# Reading a minibinder's interface with a cupin protein

The target was a cupin domain-containing protein from Xanthomonadales bacteria, or possibly one domain of it. The site was a largely hydrophobic stretch of beta strands, bordered by loops and a short helix.

Target sequence: MAFEGDASEAFAEVAPYRDGAVYVSYYSGSSEWERHPNGDEVVMVLEGTTTVILLGNAGEERFSLVEQELIVIPKGVWHRFEGSDRLKVMTITPQPTEHSLDTPTT

The starting binder had 84 residues and four helices: SKFEKVLKKFIEKVDKVAEKNSNYSEEAHELAKIPGSKKKRAKLIKDLRAQLRDVFRNLLKDVAKLPGNPLDKYFDKAEKKENQ

All structures and outcomes here are computer predictions, untested by experiment. Each mutant was built from and compared with the current lead, the best design up to that point. Residues belong to the binder unless described as the target's.

## Leu59 to Lys

Leu59, in helix 3, rested on target Met90. The Lys variant was predicted to bind far less strongly than the start. Lysine found no stable partner and the binder shifted, probably because a charge suits this greasy spot poorly.

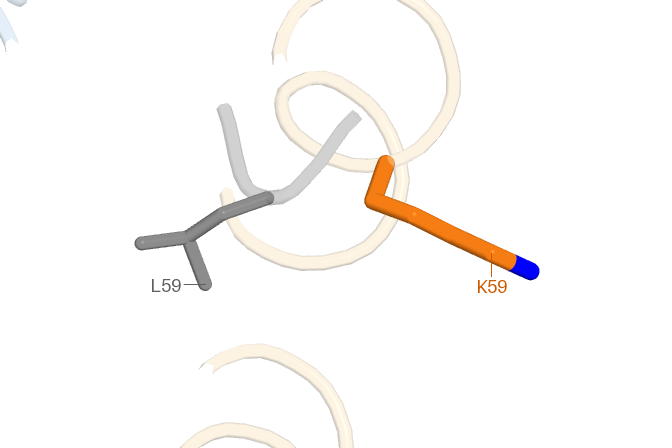
Leu59 to Lys, with the old binder overlaid on the new pose: old side chains are gray, new ones orange and target residues blue, though none is close enough here. These views use one predicted model apiece and draw its polar contacts as dashes; the discussion ignores those that don't recur across predictions.

## Leu71 to Tyr

Leu71, in helix 4, also lay against target Met90. Tyrosine was a neutral change for predicted binding. The binder shifted and the ring met target Leu46, apparently trading one hydrophobic contact for another.

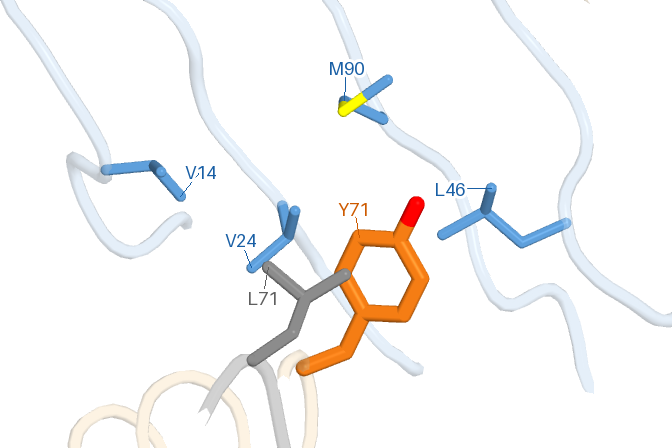
Leu71 to Tyr, with target Val14, Val24, Leu46 and Met90.

## Leu59 to Arg

Arginine next replaced Leu59 beside target Met90. The modeled complex suggested much looser binding. Like lysine, arginine made no lasting contact and the pose moved, suggesting that a long charged side chain cannot stand in for leucine here.

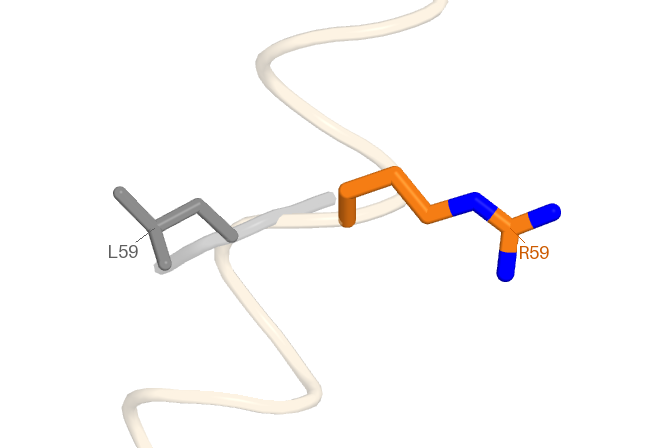
Leu59 to Arg, with the old binder overlaid on the new pose.

## Phe10 to Ile, Asp15 to Ser and Leu71 to Met

In helix 1, Phe10 touched target Val22, while Asp15 hydrogen-bonded to target Tyr17 and formed a salt bridge with target Arg18. Leu71 touched target Met90. This mutant reduced predicted affinity.

In a shifted pose, Ile10 only grazed the target, Met71 met target Val24, and Ser15 kept the hydrogen bond without the salt bridge. Lost packing or charge pairing could be responsible, but no single mutation can be blamed.

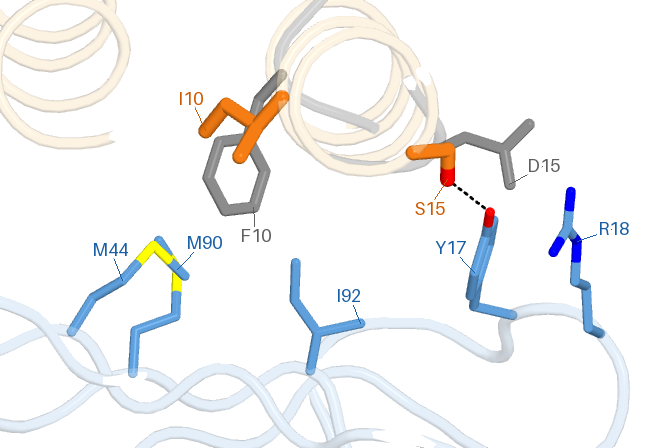
Asp15 to Ser and Phe10 to Ile, overlaid on the new pose, with target Tyr17, Arg18, Met44, Met90 and Ile92.

## Leu48 to Pro

Leu48, in helix 3, sat against target Val72. With proline, the binder was expected to grip worse. That contact survived, so the likelier cause was the backbone: proline lacks the amide hydrogen that helps hold a helix together.

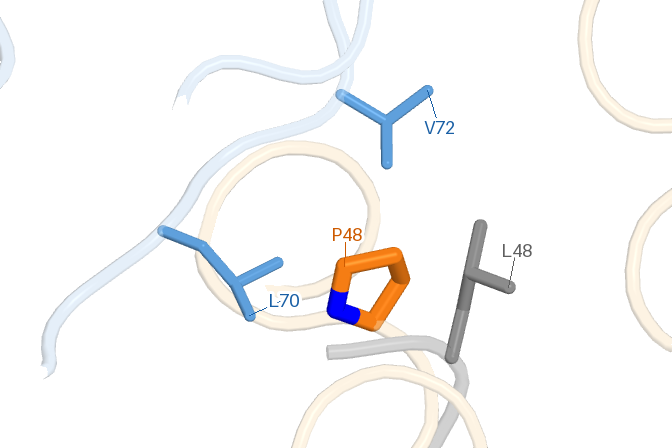
Leu48 to Pro, beside target Leu70 and Val72.

## Ala18 to Trp, Phe75 to Asp and Glu79 to Ile

Ala18, in helix 1, brushed target Tyr17 and Arg18. In helix 4, Phe75 covered a patch including target Val24, Tyr26 and Lys88, and Glu79 skimmed target Tyr26. Engagement was predicted to be preserved.

The binder shifted, with Trp18 against target Tyr17 and Asp40, Asp75 salt-bridged to target Lys88, and Ile79 hydrogen-bonded backbone to backbone with target Tyr26. These gains may have offset the lost phenyl ring.

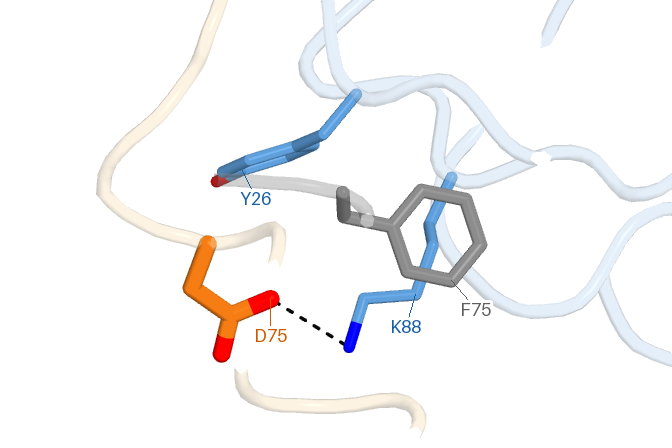
Phe75 to Asp, overlaid on the new pose, with target Tyr26 and Lys88.

## Arg49 to Gln

Arg49, in helix 3, hydrogen-bonded to the backbone of target Leu70. The Gln variant was predicted to bind about as strongly as the current lead. Glutamine lay along the same strand and bonded to the backbone of target Val72, so the charge seemed dispensable.

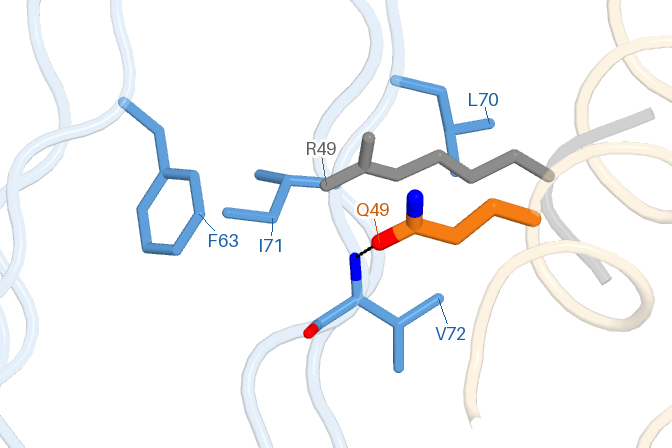
Arg49 to Gln, with target Phe63, Leu70, Ile71 and Val72.

## Ala78 to Ser

Ala78, in helix 4, touched target Phe11. Serine was neither an upgrade nor a downgrade to computed binding. Its hydrogen bond to the backbone of target Ala10 perhaps balanced the lost packing.

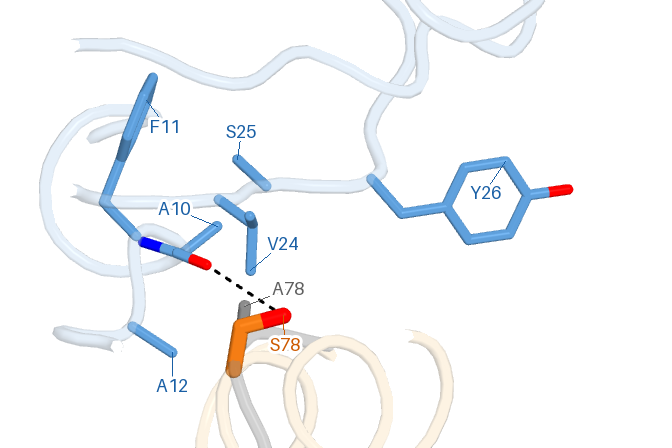
Ala78 to Ser, near target Ala10, Phe11 and Ala12.

## Glu82 to Ile

Glu82, in helix 4, touched target Phe3 and sat close to target Glu9. The model suggested that isoleucine tightened binding, and this mutant replaced the start as the current lead. Ile82 nestled against target Phe3, Ala10 and Tyr27. Ending the repulsion between two negative charges was a plausible reason for the gain.

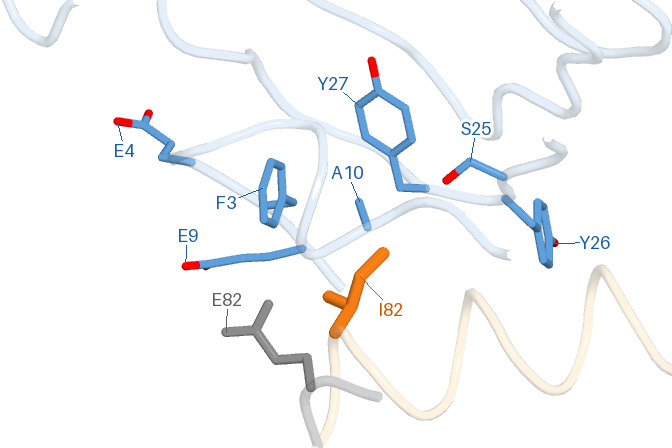
Glu82 to Ile, with target Phe3, Glu9, Ala10 and Tyr27.

## Leu52 to Ser

Leu52, in helix 3, pressed against target Val42 and Leu70. Serine sharply reduced predicted affinity. It still touched target Leu70 and hydrogen-bonded to the backbone of target Gln68, but the binder shifted. A small polar group probably could not replace leucine's hydrophobic bulk.

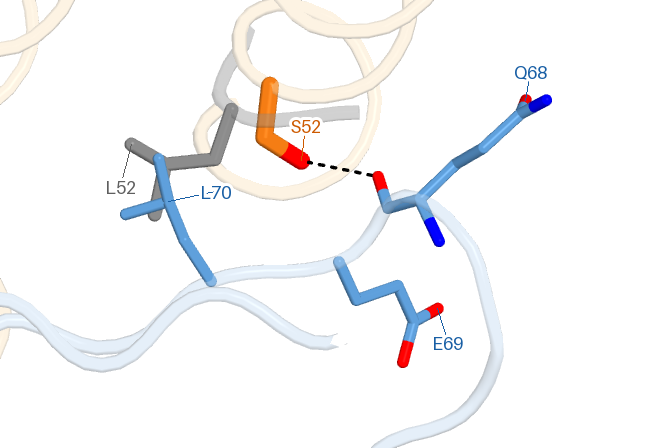
Leu52 to Ser, overlaid on the new pose, with target Gln68, Glu69 and Leu70.

## Tyr74 to Val

Tyr74, in helix 4, lay across target Glu13 and Val14. With valine, the modeled grip was worse. Val74 reached target Val14 and Val24 but not Glu13. It may have covered the strand less well, and beta-branched residues also tend to suit helices poorly.

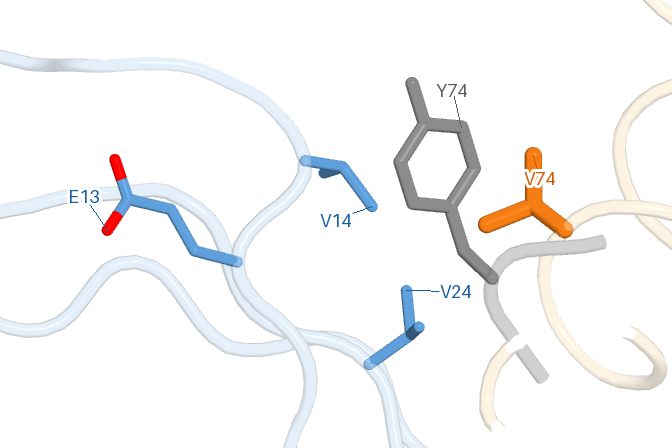
Tyr74 to Val, with target Glu13, Val14 and Val24.

## Phe56 to Leu

Phe56, in helix 3, contacted target Val42, Met44, Met90 and Ile92. With leucine, engagement was expected to hold steady. Leu56 settled against target Met44, Gln68 and Leu70, suggesting that a hydrophobic side chain could serve here without being aromatic.

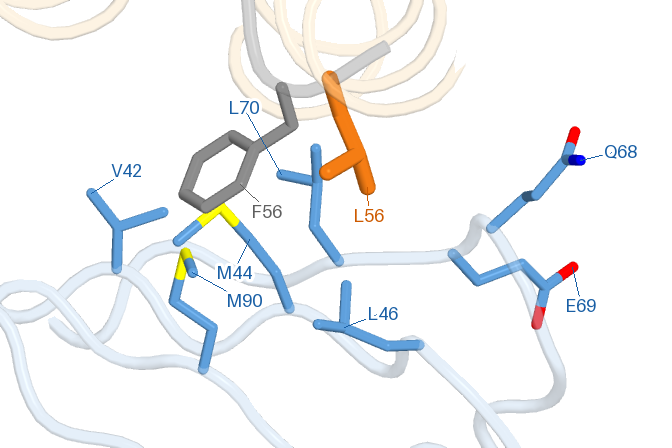
Phe56 to Leu, among target Val42, Met44, Gln68, Leu70 and Met90.

## Phe10 to Met, Leu60 to Phe and Asp72 to Tyr

Phe10 touched target Val22, Leu60 in helix 3 touched target Leu46, and Asp72 in helix 4 grazed target Lys88. This variant was predicted to bind far more weakly than the current lead.

Met10 reached target Ile92, Phe60 contacted target Met44 and Leu46, and Tyr72 stayed at the fringe. These contacts do not explain so large a drop or single out a mutation.

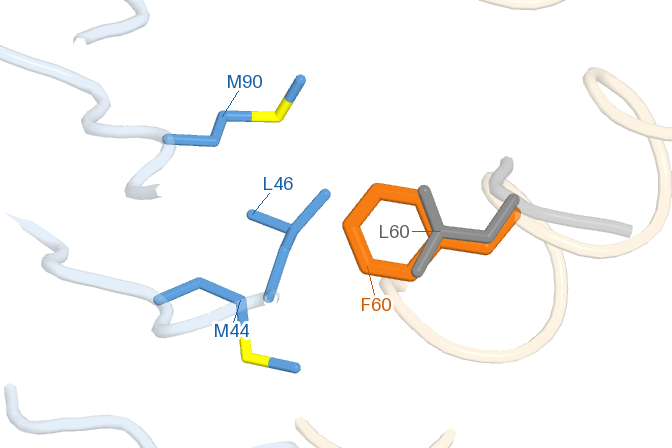
Leu60 to Phe, with target Met44, Leu46 and Met90.

## Ile82 to Ala

Ile82 lay against target Phe3, Ala10 and Tyr27. Alanine was an upgrade to predicted binding and was carried forward. It kept only the contact with target Ala10, while neighboring Lys81 gained one with target Phe11. The earlier gain therefore probably owed more to removing charge than to adding hydrophobic bulk.

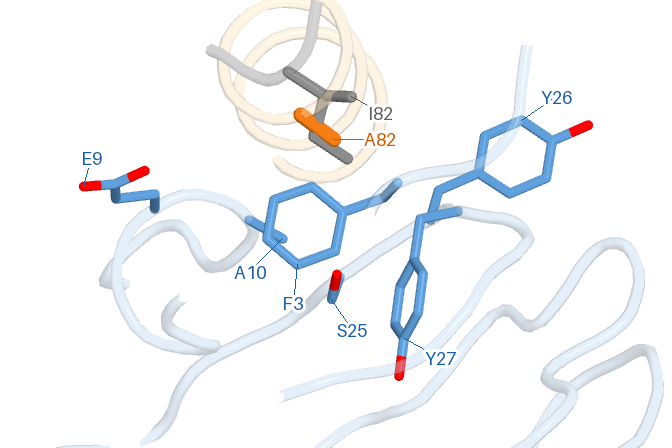
Ile82 to Ala, with target Phe3, Glu9, Ala10 and Tyr27.

## Ile11 to Leu, Ala28 to Tyr and Phe75 to Ile

Ile11, in helix 1, touched target Tyr17, and Ala28, in helix 2, had no consistent partner. Phe75 covered target Val24, Ser25, Tyr26, Leu46 and Lys88. The modeled complex pointed to tighter binding, making this mutant the current lead.

Leu11 added target Val22 and Ile92, while Ile75 retained target Val24, Tyr26 and Lys88. Tyr28 rested on target Pro74 and Val77 and hydrogen-bonded to target Glu61. A broader interface may explain the gain, but the credit belongs to the set.

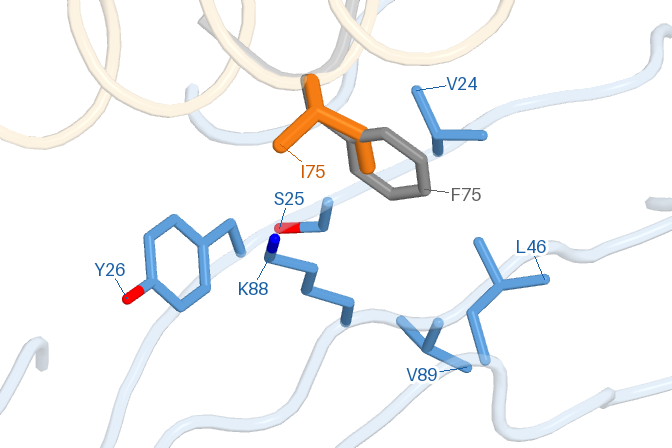
Phe75 to Ile, with target Val24, Ser25, Tyr26, Leu46 and Lys88.

## Tyr28 to Phe

This mutation removed the hydroxyl linking Tyr28 to target Glu61. Predicted affinity was about the same. Phe28 still leaned on target Pro74 and Val77, implying that the hydrogen bond added little.

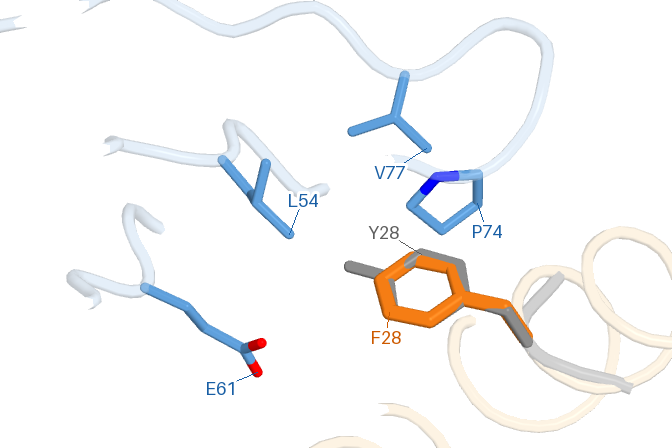
Tyr28 to Phe, with target Leu54, Glu61, Pro74 and Val77.

## Tyr24 to Ile

Tyr24, in helix 2, fitted against target Asp40, Val72 and Pro74, hydrogen-bonding to that valine's backbone. With isoleucine, the binder was predicted to grip worse. Ile24 merely brushed target Asp40, presumably lacking both the reach and the hydroxyl to do tyrosine's job.

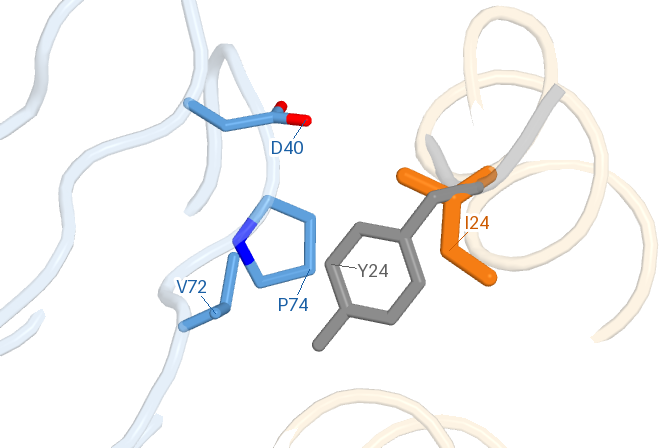
Tyr24 to Ile, with target Asp40, Val72 and Pro74.

## Leu71 to Val

In the current lead, Leu71 only skimmed target Val24 and Leu46. Valine was predicted to preserve engagement. It met both more fully, but Phe10 and Leu59 lost touch with target Met90, possibly canceling any benefit.

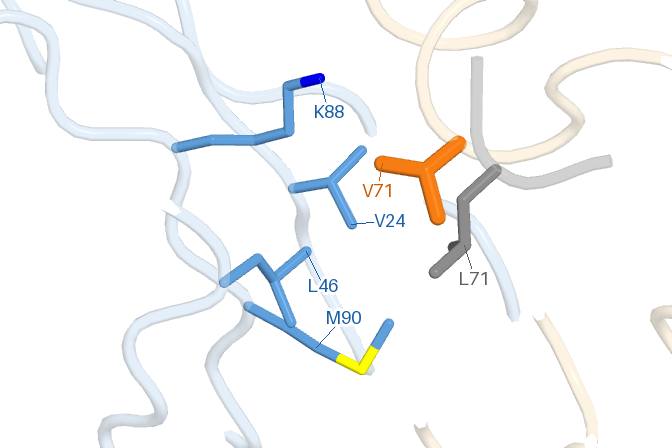
Leu71 to Val, with target Val24, Leu46, Lys88 and Met90.

## Lys77 to Val

Lys77, in helix 4, rested on target Ala12. The Val variant's computed binding roughly matched the current lead's. Valine kept the contact, which apparently needed no charge.

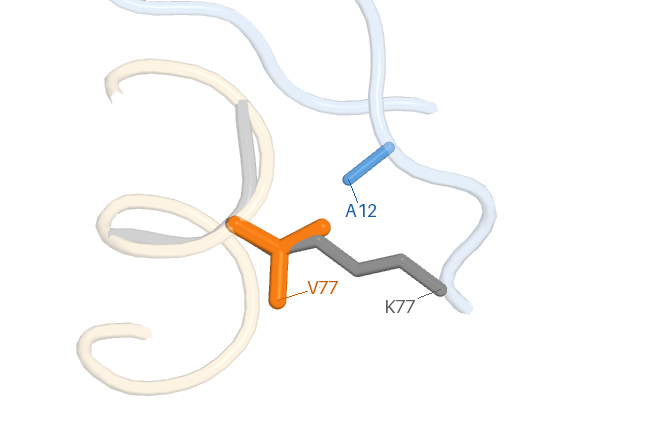
Lys77 to Val, beside target Ala12.

## The best design

The best design carried Ile11 to Leu, Ala28 to Tyr, Phe75 to Ile and Glu82 to Ala. It was predicted to bind far better than the start, with a confidently modeled interface.

Final sequence: SKFEKVLKKFLEKVDKVAEKNSNYSEEYHELAKIPGSKKKRAKLIKDLRAQLRDVFRNLLKDVAKLPGNPLDKYIDKAEKKANQ

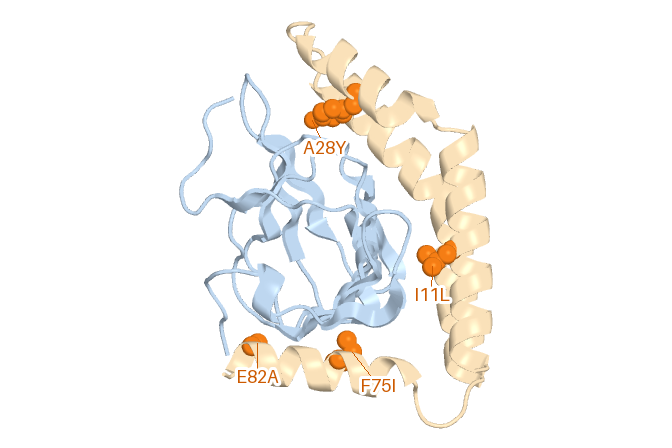
The final complex, with the target pale blue, the binder pale orange and side chains that differ from the start as orange spheres.

## What this target wants

The predictions favor a hydrophobic face on helix 3, with Leu52 against target Leu70 and Leu59 against target Met90. Between them, position 56 accepted Phe or Leu. On the flanks, they favor Tyr24 beside target Val72 and Pro74, and Tyr74 over target Glu13 and Val14. Position 82, near target Glu9, did best when small and uncharged.

Leu11, Tyr28 and Ile75 were favored as a group, with Phe serving about equally well at 28. Positions 49, 71, 77 and 78 tolerated the single mutations tried.

The changes to avoid are a positive charge at 59, a small polar residue at 52, proline at 48, shorter branched side chains at 24 or 74, and a negative charge at 82. Phe10 and Asp15 seem prudent to keep, though they were changed only in combinations. Overall, the predictions favor keeping the target's hydrophobic strands covered and like charges apart.